The target was the ribosomal processing cysteine protease Prp from Spirochaetota.

Target sequence: MIQIRIQTKRNEFVLEVEGHAGLGKKGEDILCASVSGMVQMLELGLLALAGLSEKNIEKKDGFLKLHCFFNQESDVLLKTFILSAKVLERQNPEKIKVFQIEKTVKQ

Starting nanobody, numbered sequentially along the chain: QVQLVESGGGLVQAGGSLRLSCAASGFKIKIYDMYWYRQAPGKEREWVAAISDDGDLTEYADSVKGRFTISRDNAKNTVYLQMNSLKPEDTAVYYCYVLIEGDYWGQGTQVTVSA

All structures and changes in binding described here were computed, not measured.

## Step 1: D53E and L57G

Both mutations lay in the binder's CDR2. D53 had formed a salt bridge with target K97, and L57 had rested against target Q3, K97 and F99. The variant's predicted affinity came out far behind the running best, then the starting design. No reliable pose emerged. Glutamate kept the charge at a longer reach while glycine removed a side chain, and either could have disturbed the fit.

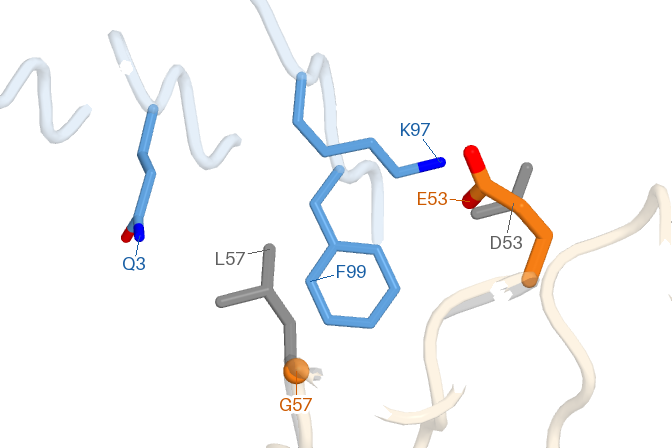
L57G and D53E on the earlier design's pose near target Q3, K97 and F99, with old side chains gray, new ones orange and target residues blue. Each close-up shows one of several predicted models, with close polar atoms joined by dashes; the text counts only contacts that most of the models share.

## Step 2: D33V, Y35I and S52K

In CDR1, D33 had paired with target K97 and touched F99, while Y35 had hydrogen-bonded to the target's Q100 backbone and contacted Q100 and I101. S52, in CDR2, had grazed K97 and F99. The mutations left a much weaker predicted binder that could not be placed with confidence. Removing two polar contacts and putting a lysine near K97 were all plausible costs.

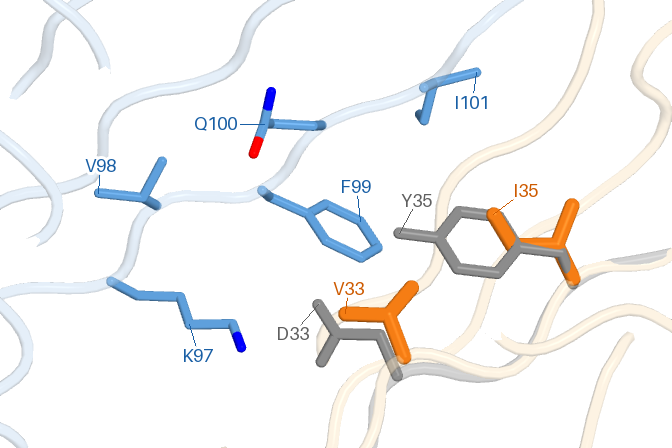
D33V and Y35I on the earlier design's pose, beside target K97 through I101.

## Step 3: D53S, L57V and L99S

Binder D53 had paired with target K97, L57 had touched Q3, K97 and F99, and the binder's L99, in CDR3, had made no lasting contact. The modelled interaction kept roughly the strength of the running best, which stayed in place. S53 only brushed K97, and V57 retained F99 alone. This suggested that the salt bridge from position 53 was dispensable.

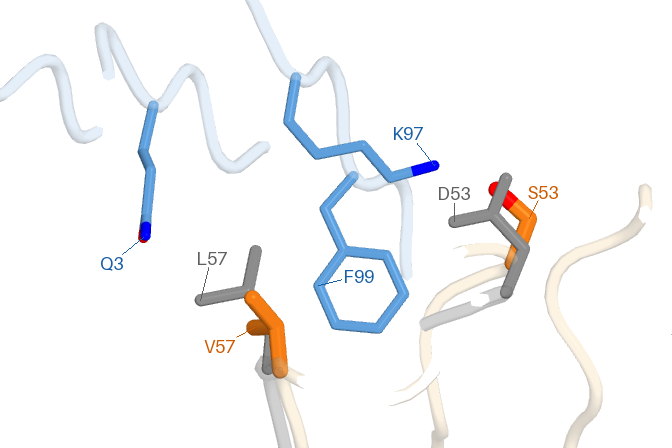
L57V and D53S with target Q3, K97 and F99.

## Step 4: A50F and L57Q

Binder A50, in CDR2, had sat against target F99 and I101, and L57 against Q3, K97 and F99. Predicted affinity fell far behind the running best, and the pose was uncertain. An alanine already touching two large hydrophobic residues probably left little room for a ring, although the glutamine may also have contributed.

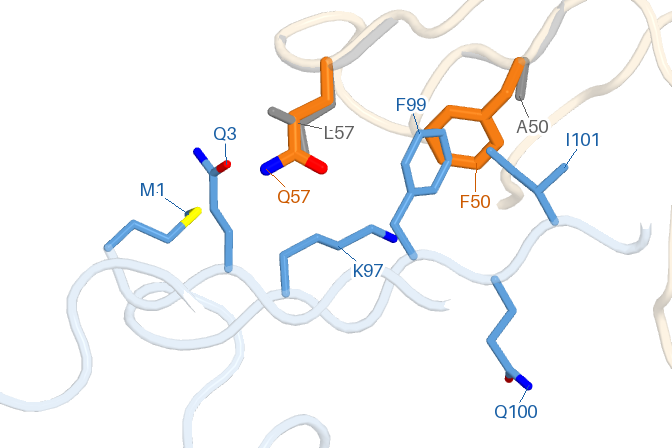
L57Q and A50F on the earlier design's pose, near target Q3, F99 and I101.

## Step 5: D33G and E59P

Binder D33 and E59 had formed salt bridges with target K97 and R5, respectively. Both had touched F99, and E59 also I101. The pair left the nanobody a far weaker predicted binder, without a dependable pose. Two charge pairs had been removed at once, and proline, which lacks a backbone NH, may have distorted the strand leaving CDR2.

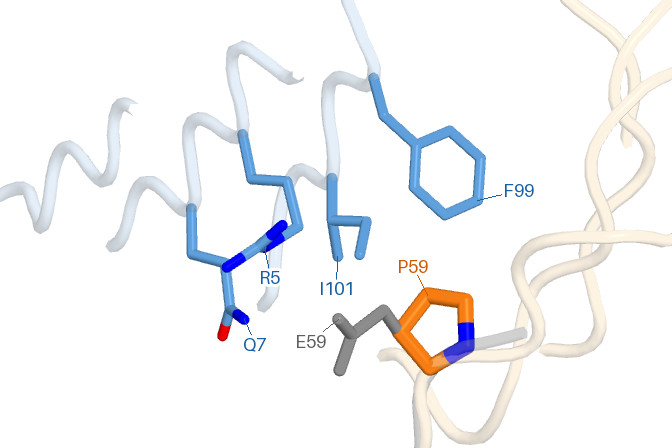
E59P on the earlier design's pose, with target R5, Q7, F99 and I101.

## Step 6: S52G and D53S

Binder S52 had lightly touched target K97 and F99, and D53 had paired with K97. The computed interaction gained strength, and the variant became the running best. G52 remained a marginal contact, while S53 hydrogen-bonded to K97. With D33 available to balance that lysine's charge, a small neutral partner may have sufficed. Neither mutation was tested alone.

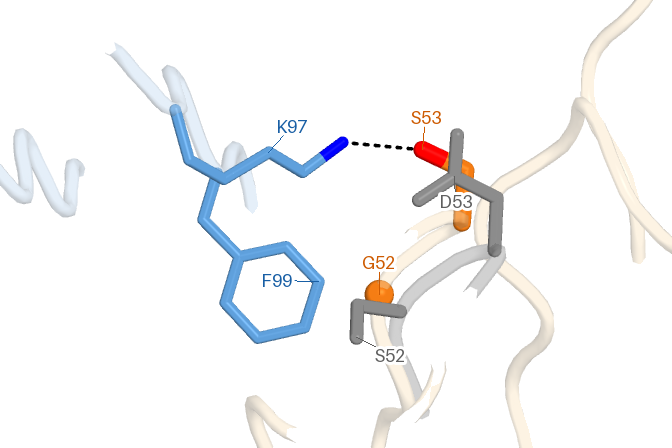
S52G and D53S beside target K97 and F99.

## Step 7: I51V, G52D and L57Q

Binder I51 had skimmed target F99, G52 had skimmed K97 and F99, and L57 had contacted Q3 and K97. The variant's predicted affinity came out behind the running best. V51 stayed marginal, D52 pressed against K97 and F99, and Q57 touched F99 and hydrogen-bonded to Q3 and R5, while binder E59 lost F99. Stripping water from polar groups beside an aromatic ring may have cost more than the new bonds repaid.

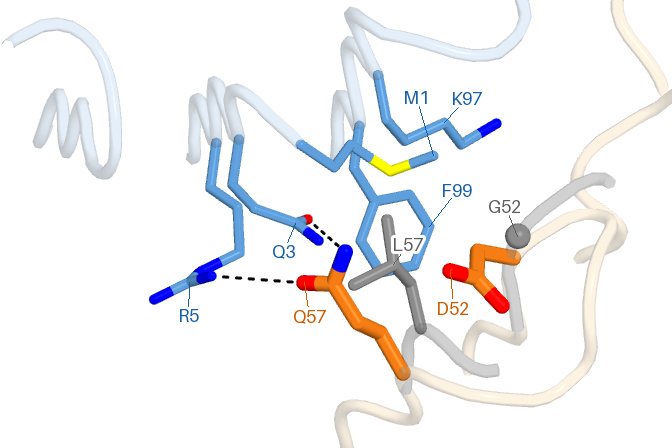
L57Q and G52D near target Q3, R5, K97 and F99.

## Step 8: Y35N, I51E and L57D

Binder Y35 had bonded to the target's Q100 backbone, I51 had grazed F99, and L57 had met Q3 and K97. These mutations made a much weaker predicted binder with no trustworthy pose. Asparagine was probably too short to replace the tyrosine, and two new acids may have suited the surroundings of F99 poorly.

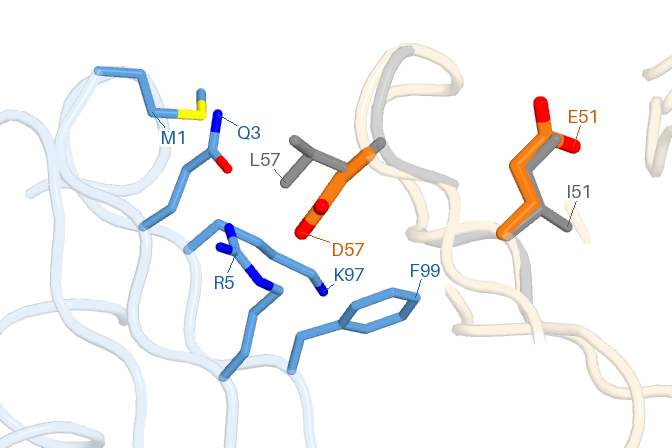
L57D and I51E on the earlier design's pose, near target Q3, R5, K97 and F99.

## Step 9: G52Y and S53F

Binder G52 had lain just within reach of target K97 and F99, and S53 had hydrogen-bonded to K97. The modelled interaction lost a great deal of strength against the running best, and its geometry was unresolved. Two rings in place of two tiny residues likely crowded the site, and phenylalanine could not keep the hydrogen bond.

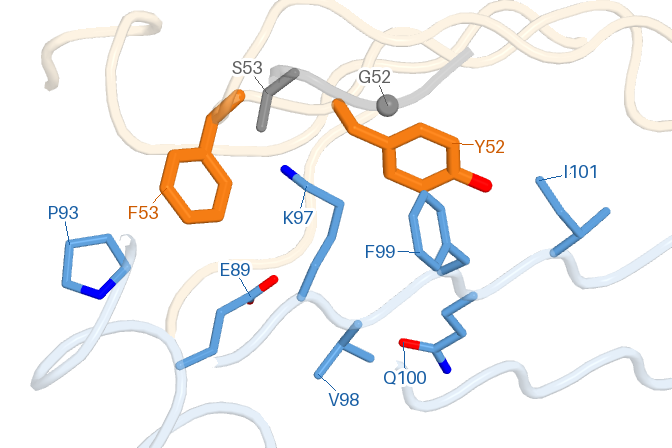
G52Y and S53F with nearby target residues, including E89, K97 and F99.

## Step 10: I51K and G52S

Binder I51 had made only glancing contact with target F99, and G52 with K97 and F99. Predicted affinity came out ahead, giving a new running best. K51 stayed peripheral, but the restored S52 settled against F99, and Y35 gained contact with Q100. Meanwhile L57 lost K97, and E59 lost its salt bridge and contact with R5. A snugger fit around F99 may have outweighed those losses.

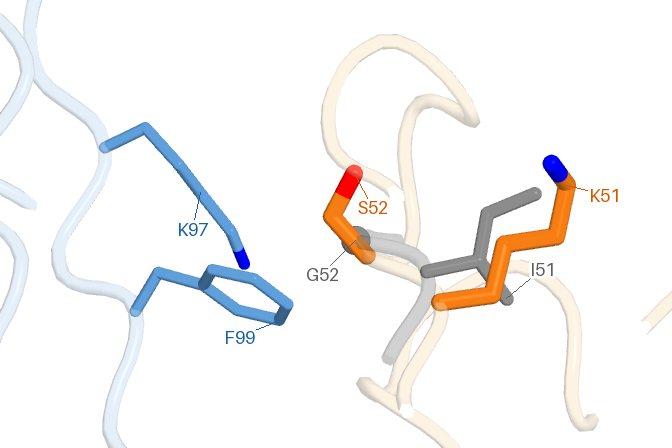
G52S and I51K beside target K97 and F99.

## Step 11: K28T, D54Y and L57I

Binder K28, in CDR1, had made no persistent contact. In CDR2, D54 had brushed target M1, and L57 had touched Q3, R5 and F99. The mutations left a stronger predicted binder and were carried forward. T28 stayed clear of the target, and I57 kept Q3 and F99. Y54 lay against M1, E94 and K97 and hydrogen-bonded to the I96 backbone. Its ring and hydroxyl offered the likeliest explanation, though all three mutations came together.

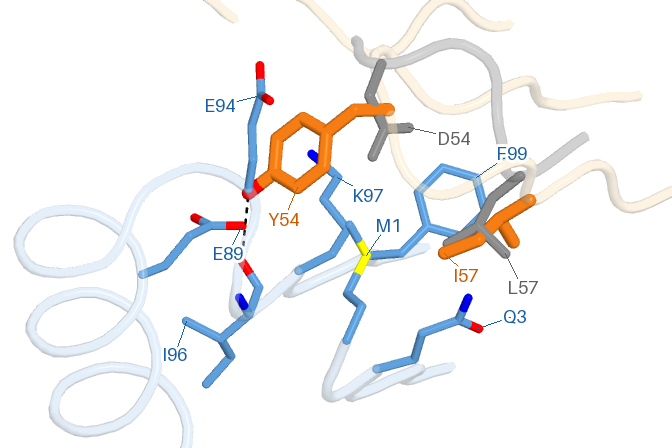
L57I and D54Y with target M1, Q3, E89, E94, I96, K97 and F99.

## Step 12: Y54L and E59D

Binder Y54 had contacted target M1, E94 and K97 and bonded to the I96 backbone, while E59 had touched I101. The computed interaction lost much of its strength against the running best. L54 scarcely reached M1, and the shorter D59 hydrogen-bonded to Q7 instead of touching I101. Losing the tyrosine's contacts probably mattered, but position 59 could have shared the cost.

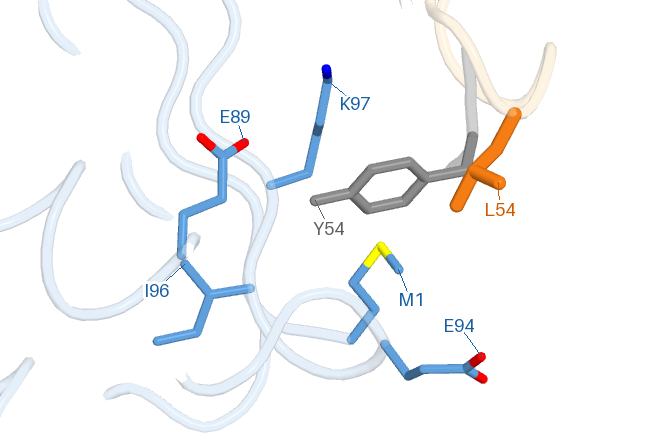
Y54L with target M1, E89, E94, I96 and K97.

## Step 13: I31Y and L99E

Neither the binder's I31, in CDR1, nor its L99, in CDR3, had touched the target consistently. The variant's predicted affinity came out ahead, and it became the running best. Neither new residue made a lasting contact either, so direct contacts did not explain the gain.

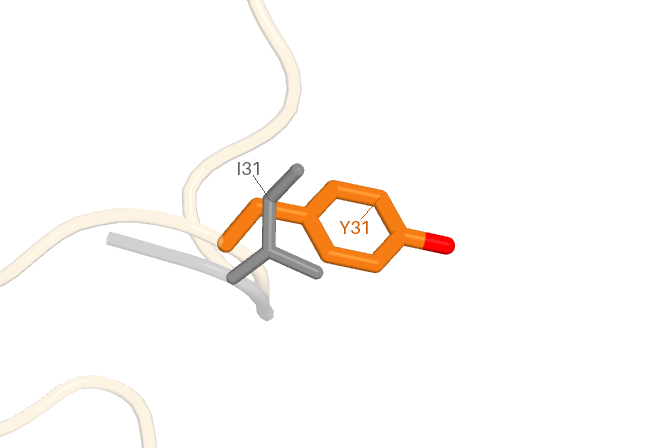
I31Y, with no target residue close enough to be drawn.

## Step 14: D33G and Y54L

Binder D33 had paired with target K97 and touched F99. In the running best, Y54 had contacted M1, E94, I96 and K97, with hydrogen bonds to E89 and the I96 backbone. The two mutations left a far weaker predicted binder that could not be reliably positioned. Each had appeared in an earlier large loss, and together they presumably removed much of the hold around K97.

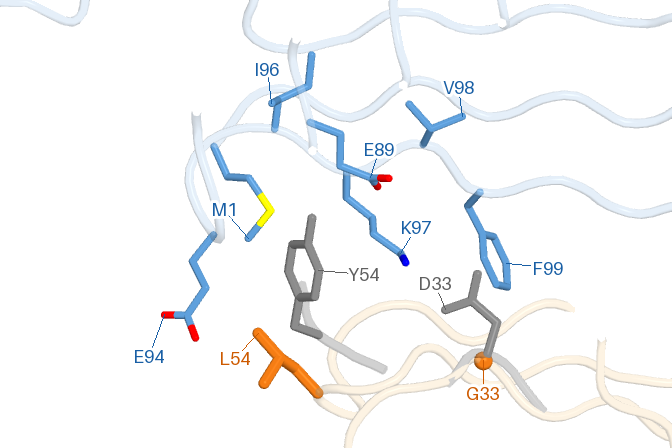
Y54L and D33G on the earlier design's pose, near target E89, E94, K97 and F99.

## Step 15: Y35L and Y54F

Binder Y35 had touched target Q100 and I101 and bonded to the Q100 backbone. Y54 had bonded to E89 and the I96 backbone while contacting M1, E94, I96 and K97. The modelled interaction lost strength against the running best. L35 only grazed I101, and F54 kept just M1 and E94. Neither replacement had a hydroxyl, so hydrophobic bulk apparently could not stand in for this pair of tyrosines.

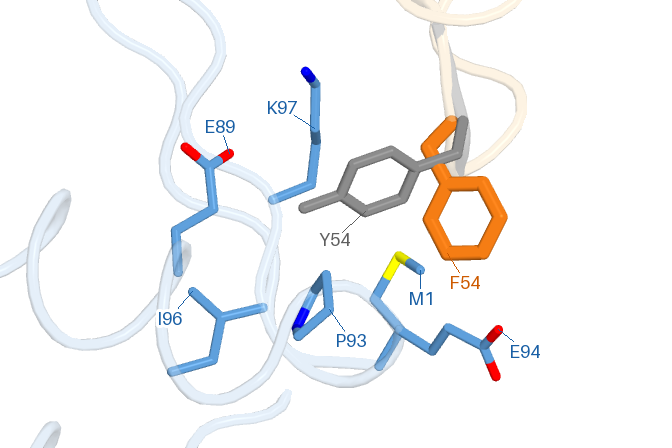
Y54F among target M1, E89, P93, E94, I96 and K97.

## Step 16: Y35F, A50V and G55N

Binder Y35 had bonded to the target's Q100 backbone and touched Q100 and I101. A50 had met F99 and I101, and the G55 backbone had hydrogen-bonded to Q3. Predicted affinity came out far behind the running best.

F35 made only faint contact with Q100 and I101, V50 kept F99 alone, and N55 touched M1 without the Q3 bond. Elsewhere, binder S52 gained K97 and E59 gained R5, but D33 lost F99, S53 its bond to K97, and Y54 its contact with M1. The missing hydroxyl and added bulk may have shifted the whole fit.

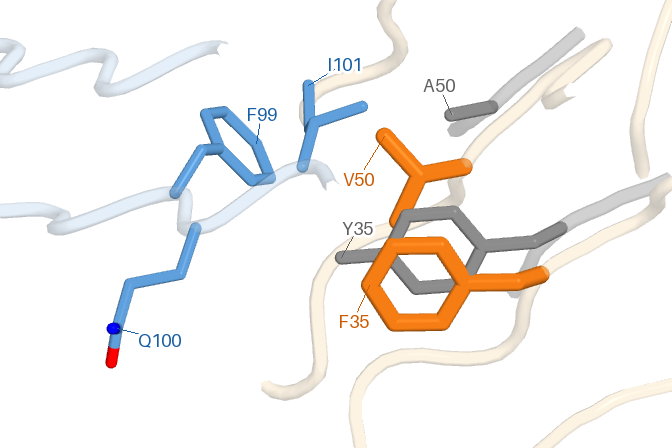
Y35F and A50V against target F99, Q100 and I101.

## The overall best

The best design came from step 13 and carried K28T, I31Y, I51K, D53S, D54Y, L57I and L99E. It was predicted to bind far better than the start, with a confidently modelled interface.

Final sequence: QVQLVESGGGLVQAGGSLRLSCAASGFTIKYYDMYWYRQAPGKEREWVAAKSSYGDITEYADSVKGRFTISRDNAKNTVYLQMNSLKPEDTAVYYCYVEIEGDYWGQGTQVTVSA

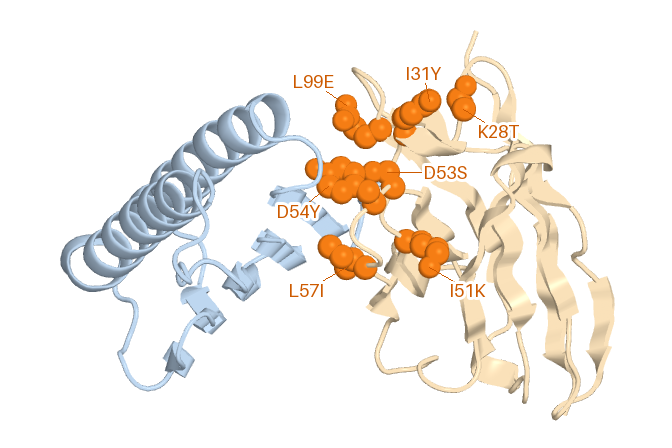
The final complex, with the target pale blue, the binder pale orange and side chains that differ from the start as orange spheres.

## What the target wanted

The predictions favored a binder lying along the target's K97 to V105 stretch. The nanobody framework, never mutated, held one end: Y37 bonded to the target's E102 backbone, W47 and R45 made backbone bonds with K103 and V105, W105 touched V105, and E44 paired with R10.

At the other end, the favored binder residues were aspartate at 33 for target K97, tyrosine at 35 for the Q100 backbone, and tyrosine at 54 for the patch around M1, E89, E94 and I96. Small residues suited the close approach to K97 and F99: alanine at 50 and serines at 52 and 53. Glycine at 55 bonded to Q3, a branched hydrophobic residue at 57 covered F99, and glutamate at 59 reached I101, with its salt bridge to R5 apparently optional.

The predictions disfavored replacing D33 or either interface tyrosine, adding bulk at 50 or at 52 and 53 together, and putting glycine or a polar residue at 57. Because every step combined mutations, these preferences remained inferences rather than isolated effects.